Shaping a minibinder for a Campylobacter DUF2147 protein

The starting design is a 66-residue minibinder whose three helices lie against a DUF2147 domain-containing protein from Campylobacter. All structures and binding outcomes here are computed predictions, not measurements.

Target sequence: MRNLLLCFIVSFTYANISGYYILEKDENNKQAVVEILEYNHKYYAYALGYSDKSFHKSENKNQIFMWGLEKVDEYNFDKGKILNIKNNKIYDIAAKEEGNSLKIKIKIKVLFGPTLKWYKILDEEFKKYNFIKPDRKLILENIKKDFNE

Starting binder: SQSPENQRLFDRAQRRTEAQATPEERERYQAALRRLRAGAGDLDGNPEALRRDLITDAVFLAALNQ

Binder helix 1 rests against target Trp67, Asp146 and Phe147, while helix 2 meets the target loop around Ile85 and Lys86. Helix 3 runs past that loop, from target Pro114 to Tyr50. Every edit is to the binder, and each mutant is compared with the reference, the best design so far.

1. Problem: What does R16Y do in helix 1? Solution: The modelled interface deteriorates. Arg16 lies against target Asn142 and Lys145 and forms a salt bridge with Asp146. Tyrosine cannot supply that charge pairing, which may explain the loss, but the mutant cannot be placed reliably enough to tell.

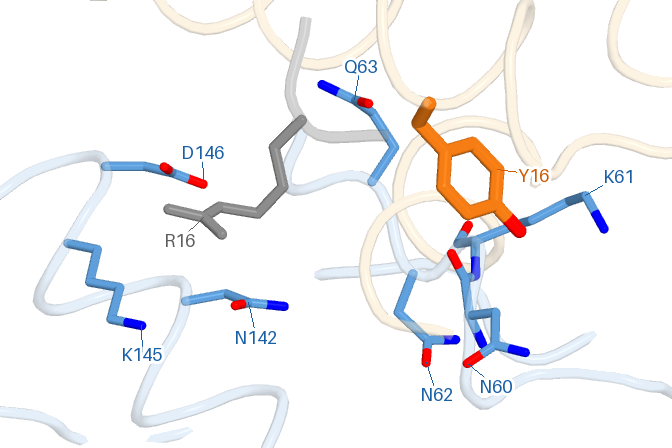
R16Y overlaid on the reference pose, with the old side chain gray, the new one orange and target residues blue, including Asn142, Lys145 and Asp146. The close-ups each come from a single predicted structure, whose polar contacts are dashed; some don't hold up in repeat predictions, and the text doesn't count them.

2. Problem: How does I55K in helix 3 fare? Solution: It is predicted to bind worse. Both side chains touch target Glu24 and Asp26, yet lysine forms no salt bridge with either acid. It may pay for partly burying a charge without gaining a partner.

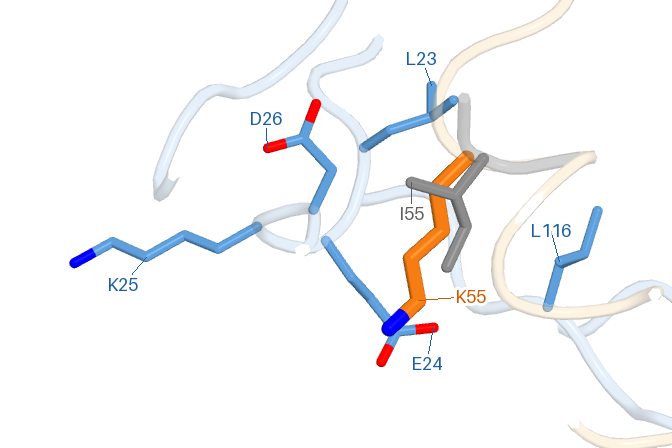
I55K beside target Glu24, Lys25 and Asp26.

3. Problem: What follows from pairing Q2W, near the N-terminus, with L50Y in helix 3? Solution: The predicted loss is large. Gln2 hydrogen-bonds to the backbone of target Asn88, and Leu50 fits among target Asn84, Tyr91 and Pro114. The larger rings may crowd these sites, but the mutant's placement is uncertain and neither edit can be singled out.

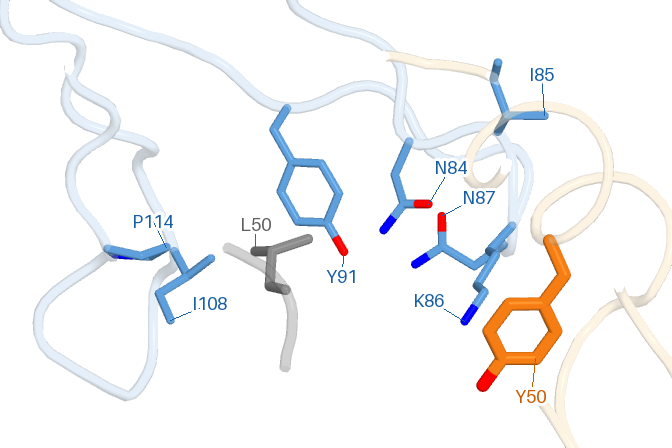
L50Y overlaid on the reference pose, near target Asn84, Tyr91 and Pro114.

4. Problem: What is the effect of D57S in helix 3? Solution: The modelled interface improves, and this mutant becomes the reference. Serine keeps the aspartate's contact with target Asn84 and its hydrogen bond to the Ile85 backbone, and adds a bond to the Leu83 backbone. A small, neutral hydroxyl is probably easier to bury here than a carboxylate.

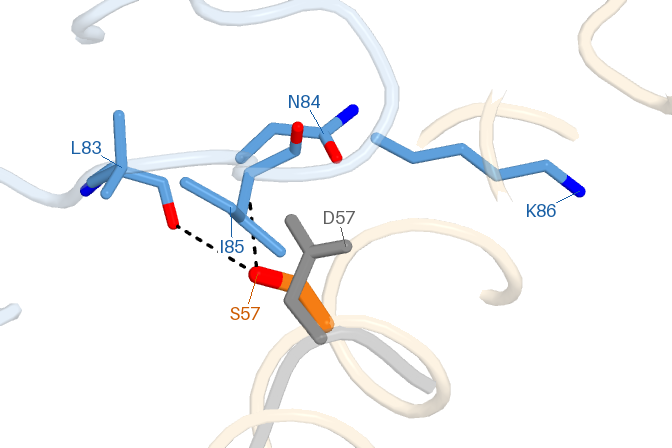
D57S beside target Leu83, Asn84 and Ile85.

5. Problem: What about D53A, one turn earlier? Solution: It is predicted to be beneficial and is carried forward. Asp53 has a hydrogen bond to target Asn84 and a salt bridge with Lys86, whereas alanine only grazes them. Ser57 also loses its bond to target Leu83. These losses do not explain the result, though binder Leu33 and Leu36 now reach target Ile85, suggesting better nonpolar packing around the loop.

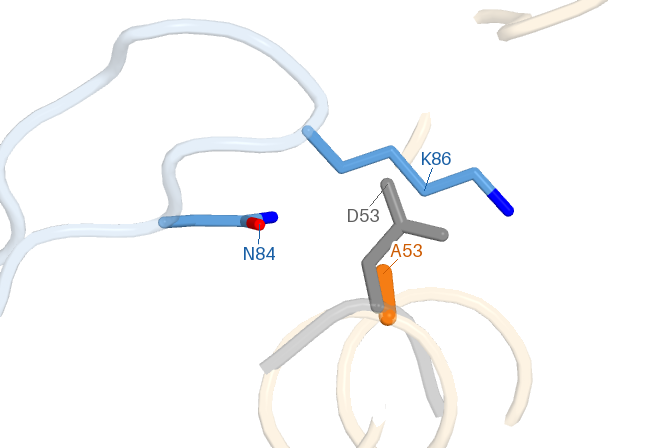
D53A beside target Asn84 and Lys86.

6. Problem: How does A62I, late in helix 3, compare? Solution: It brings a predicted loss. Ala62 sits against target Gly49 and Tyr50. Isoleucine also reaches target Ala32 and Ala47, but binder Asn65 loses its hydrogen bond to the Ala47 backbone. The branched side chain may prop the helix away from this strand.

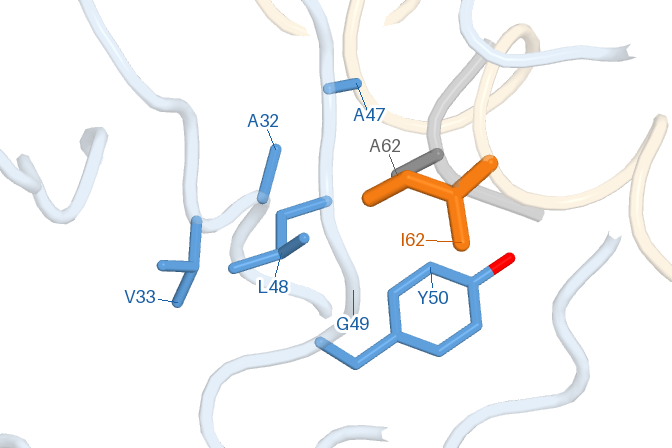
A62I among target Ala32, Ala47, Gly49 and Tyr50.

7. Problem: What happens with Q2H? Solution: The edit is predicted to be neutral, and the reference stays. In this reference Gln2 only brushes target Ile90, and histidine finds no lasting partner, so there seems little to lose or gain.

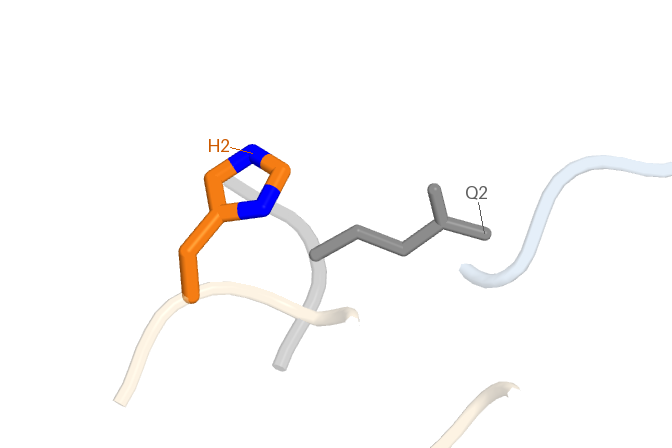
Q2H, with the reference binder overlaid on the mutant's pose and no target residue near enough to draw.

8. Problem: What does A13L do in helix 1? Solution: Predicted binding is about the same, so the reference stands. Leucine keeps alanine's contacts with target Asp146 and Phe147 and extends to Trp67. Meanwhile binder Phe10 loses touch with target Trp67 and Ile90, so one hydrophobic contact may simply be traded for another.

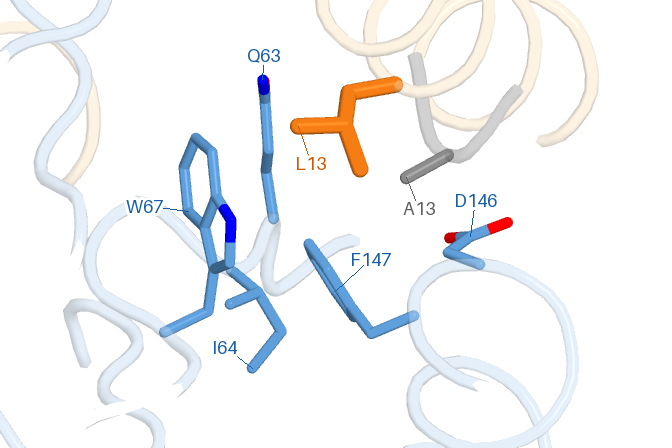
A13L near target Trp67, Asp146 and Phe147.

9. Problem: How does R16Q fare together with L43H, in the loop before helix 3? Solution: The pair is predicted to be deleterious. Gln16 hydrogen-bonds to target Asn142 but lacks arginine's salt bridge with Asp146, and His43 gives up leucine's contact with target Asn87. Either could matter, although the lost charge pairing echoes R16Y.

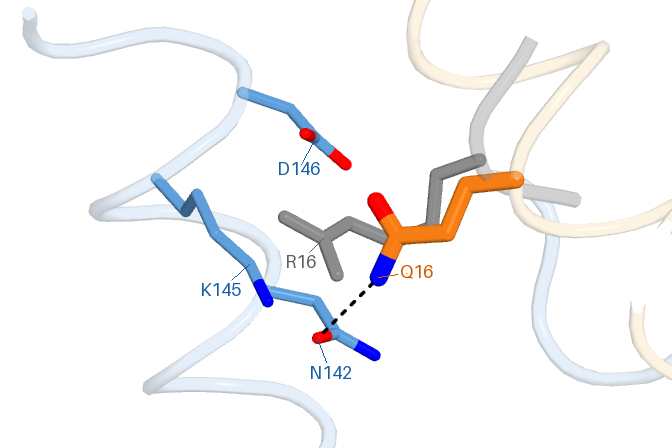
R16Q beside target Asn142, Lys145 and Asp146.

10. Problem: What is the effect of L50F? Solution: The mutant is predicted to bind worse. Phenylalanine keeps leucine's contacts with target Tyr91 and Pro114 and adds Ile106 and Ile108. However, hydrogen bonds from binder Arg37 to target Asn88 and from binder Asp44 to target Tyr91 disappear. The ring may fit only by unsettling its neighbours.

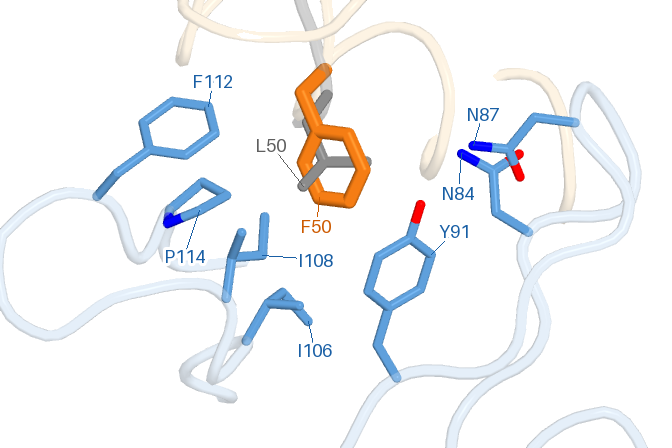
L50F among target Tyr91, Ile106, Ile108 and Pro114.

11. Problem: What happens when F10A accompanies A13L in helix 1? Solution: The predicted gain is large, and both edits enter the reference. Phe10 lies against target Trp67, Leu83 and Ile90, of which Ala10 keeps only Ile90. Leu13 adds target Trp67 to its position's contacts with Asp146 and Phe147. Since A13L alone is neutral, removing the ring may let leucine settle without competition. F10A is not tested alone, so it could also help independently.

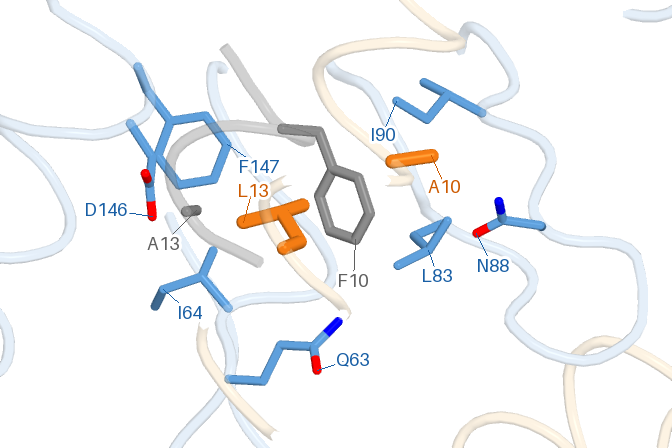
F10A and A13L near target Leu83, Ile90, Asp146 and Phe147.

12. Problem: How does R37W in helix 2 compare? Solution: The modelled interface deteriorates. Arg37 hydrogen-bonds to target Asn88 and the Ile85 backbone. Tryptophan bonds to the backbone of target Ile85 and Lys86 but leaves Asn88, and binder Leu36 comes off Ile85. A flexible, positive side chain probably suits this loop better than a rigid ring.

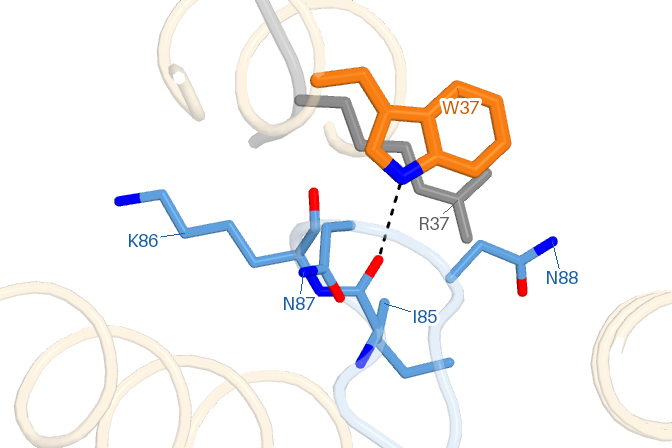
R37W beside target Ile85, Lys86 and Asn88.

13. Problem: What does R51M do in helix 3? Solution: The modelled interface holds about level, and the edit is not kept. Methionine retains arginine's contact with target Pro114 but drops the salt bridge with Glu24, suggesting that this charge pair contributes little.

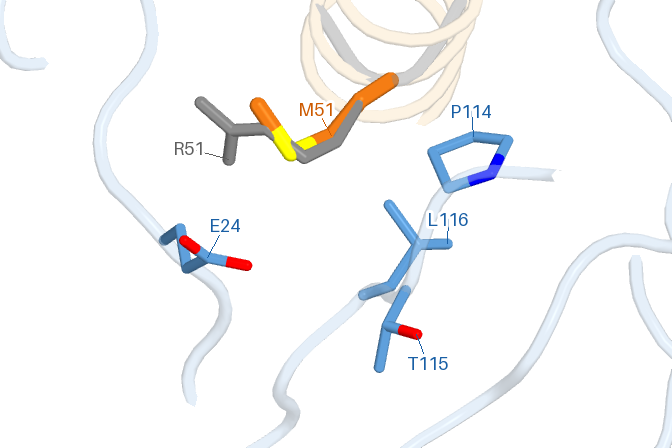
R51M near target Glu24 and Pro114.

14. Problem: What follows from R37E together with the loop edit D44E? Solution: The result is a predicted loss. Glu44 preserves aspartate's salt bridge with target Lys89 and hydrogen bond to Tyr91. Glu37 loses arginine's hydrogen bonds and hardly reaches target Ile85 and Lys86. The charge reversal is the likelier cause, though it is not tested separately.

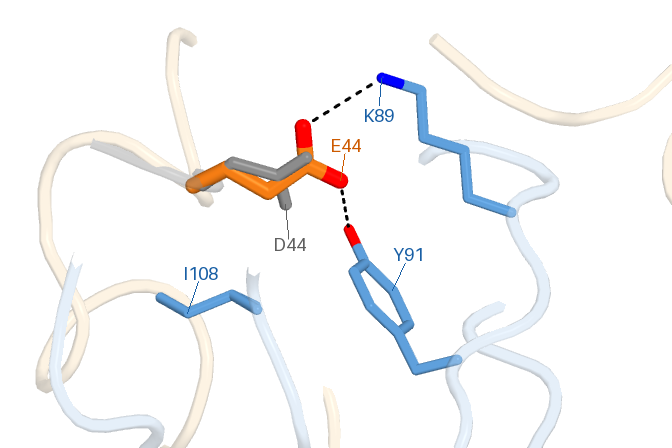
D44E beside target Lys89, Tyr91 and Ile108.

15. Problem: How do P47E and V59L, both in helix 3, fare? Solution: Together they are predicted to be neutral, and neither is adopted. Glu47 exchanges proline's contact with target Leu111 for a hydrogen bond to the Gly113 backbone. Leu59 keeps valine's partners and adds target Ala32, which binder Ala62 ceases to touch. Both edits may be tolerated, or their effects may cancel.

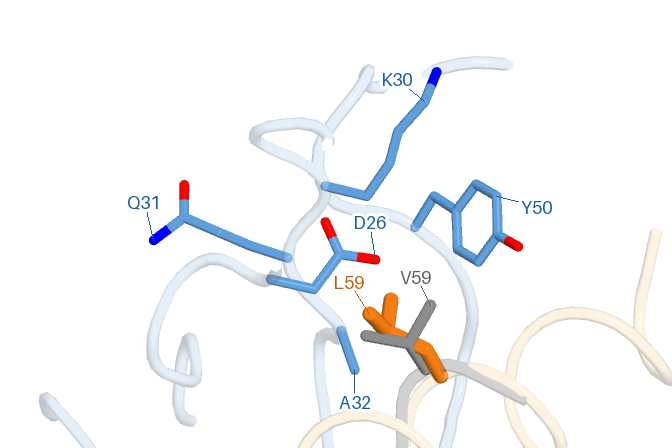
V59L among target Asp26, Lys30, Gln31, Ala32 and Tyr50.

16. Problem: What about L50F combined with Q66R at the C-terminus? Solution: This mutant is predicted to bind worse. Arg66 rests on target Tyr50 just as glutamine does. Phe50 again reaches target Ile106 and Ile108, while binder Pro47 loses contact with target Pro114. Given the earlier result for L50F alone, the ring's bulk is the more plausible cause.

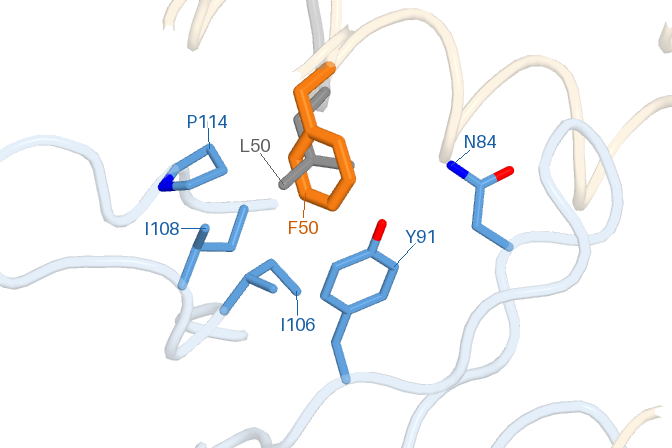
L50F near target Asn84, Tyr91, Ile106, Ile108 and Pro114.

17. Problem: What is the effect of A62F? Solution: It is predicted to be deleterious. Ala62 nestles against target Ala32, Gly49 and Tyr50. Phenylalanine keeps Gly49 but turns toward target Ala47, Leu48, His56 and Lys57, and binder Val59 loses target Asp26 and Lys30. As with isoleucine, extra bulk seems to disturb how the helix sits.

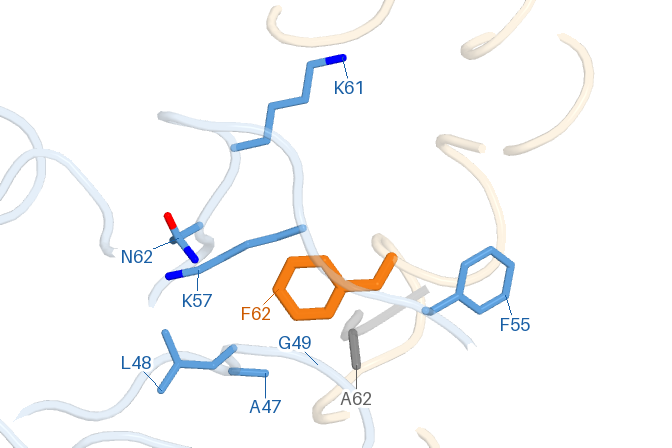
A62F near target Ala47, Leu48, Gly49 and Lys57, with the reference binder overlaid on the mutant's pose.

The best design of the series carries F10A, A13L, D53A and D57S, and is predicted to bind far better than the start.

Final binder: SQSPENQRLADRLQRRTEAQATPEERERYQAALRRLRAGAGDLDGNPEALRRALITSAVFLAALNQ

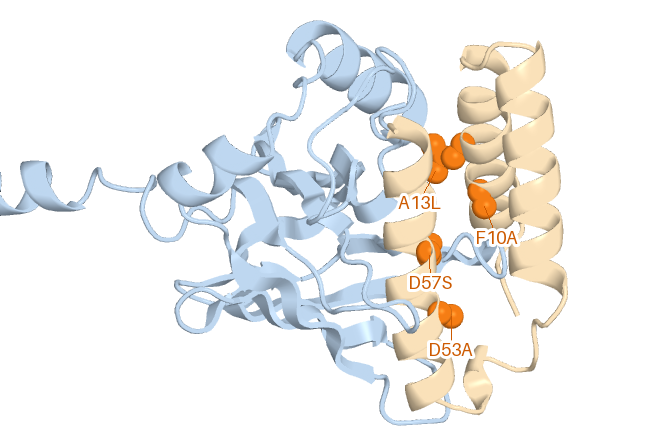
The final complex, with the target pale blue, the binder pale orange and the side chains that differ from the start as orange spheres.

The predictions favor a binder whose helix 3 meets this target with compact side chains. Small, uncharged Ala53 and Ser57 suit target Asn84 to Lys86, Ala62 suits the strand at target Gly49, and Leu50 suits target Tyr91 and Pro114. Binder Leu54 supplies hydrophobic contact with target Ile82, Ile106 and Leu116, though no edit tests it. On helix 1, the favored pairing is a small Ala10 with Leu13 against target Trp67 and Phe147. Arginine is preferred at binder position 16, facing target Asp146, and at 37, facing target Ile85 and Asn88, while position 51 also accepts methionine.

The predictions disfavor aromatic rings at binder positions 16, 37 and 50, bulk at 62, lysine at 55 and aspartate at 53 or 57. Against this target, a side chain that touches more residues can still weaken predicted binding, apparently by costing its neighbours their own contacts.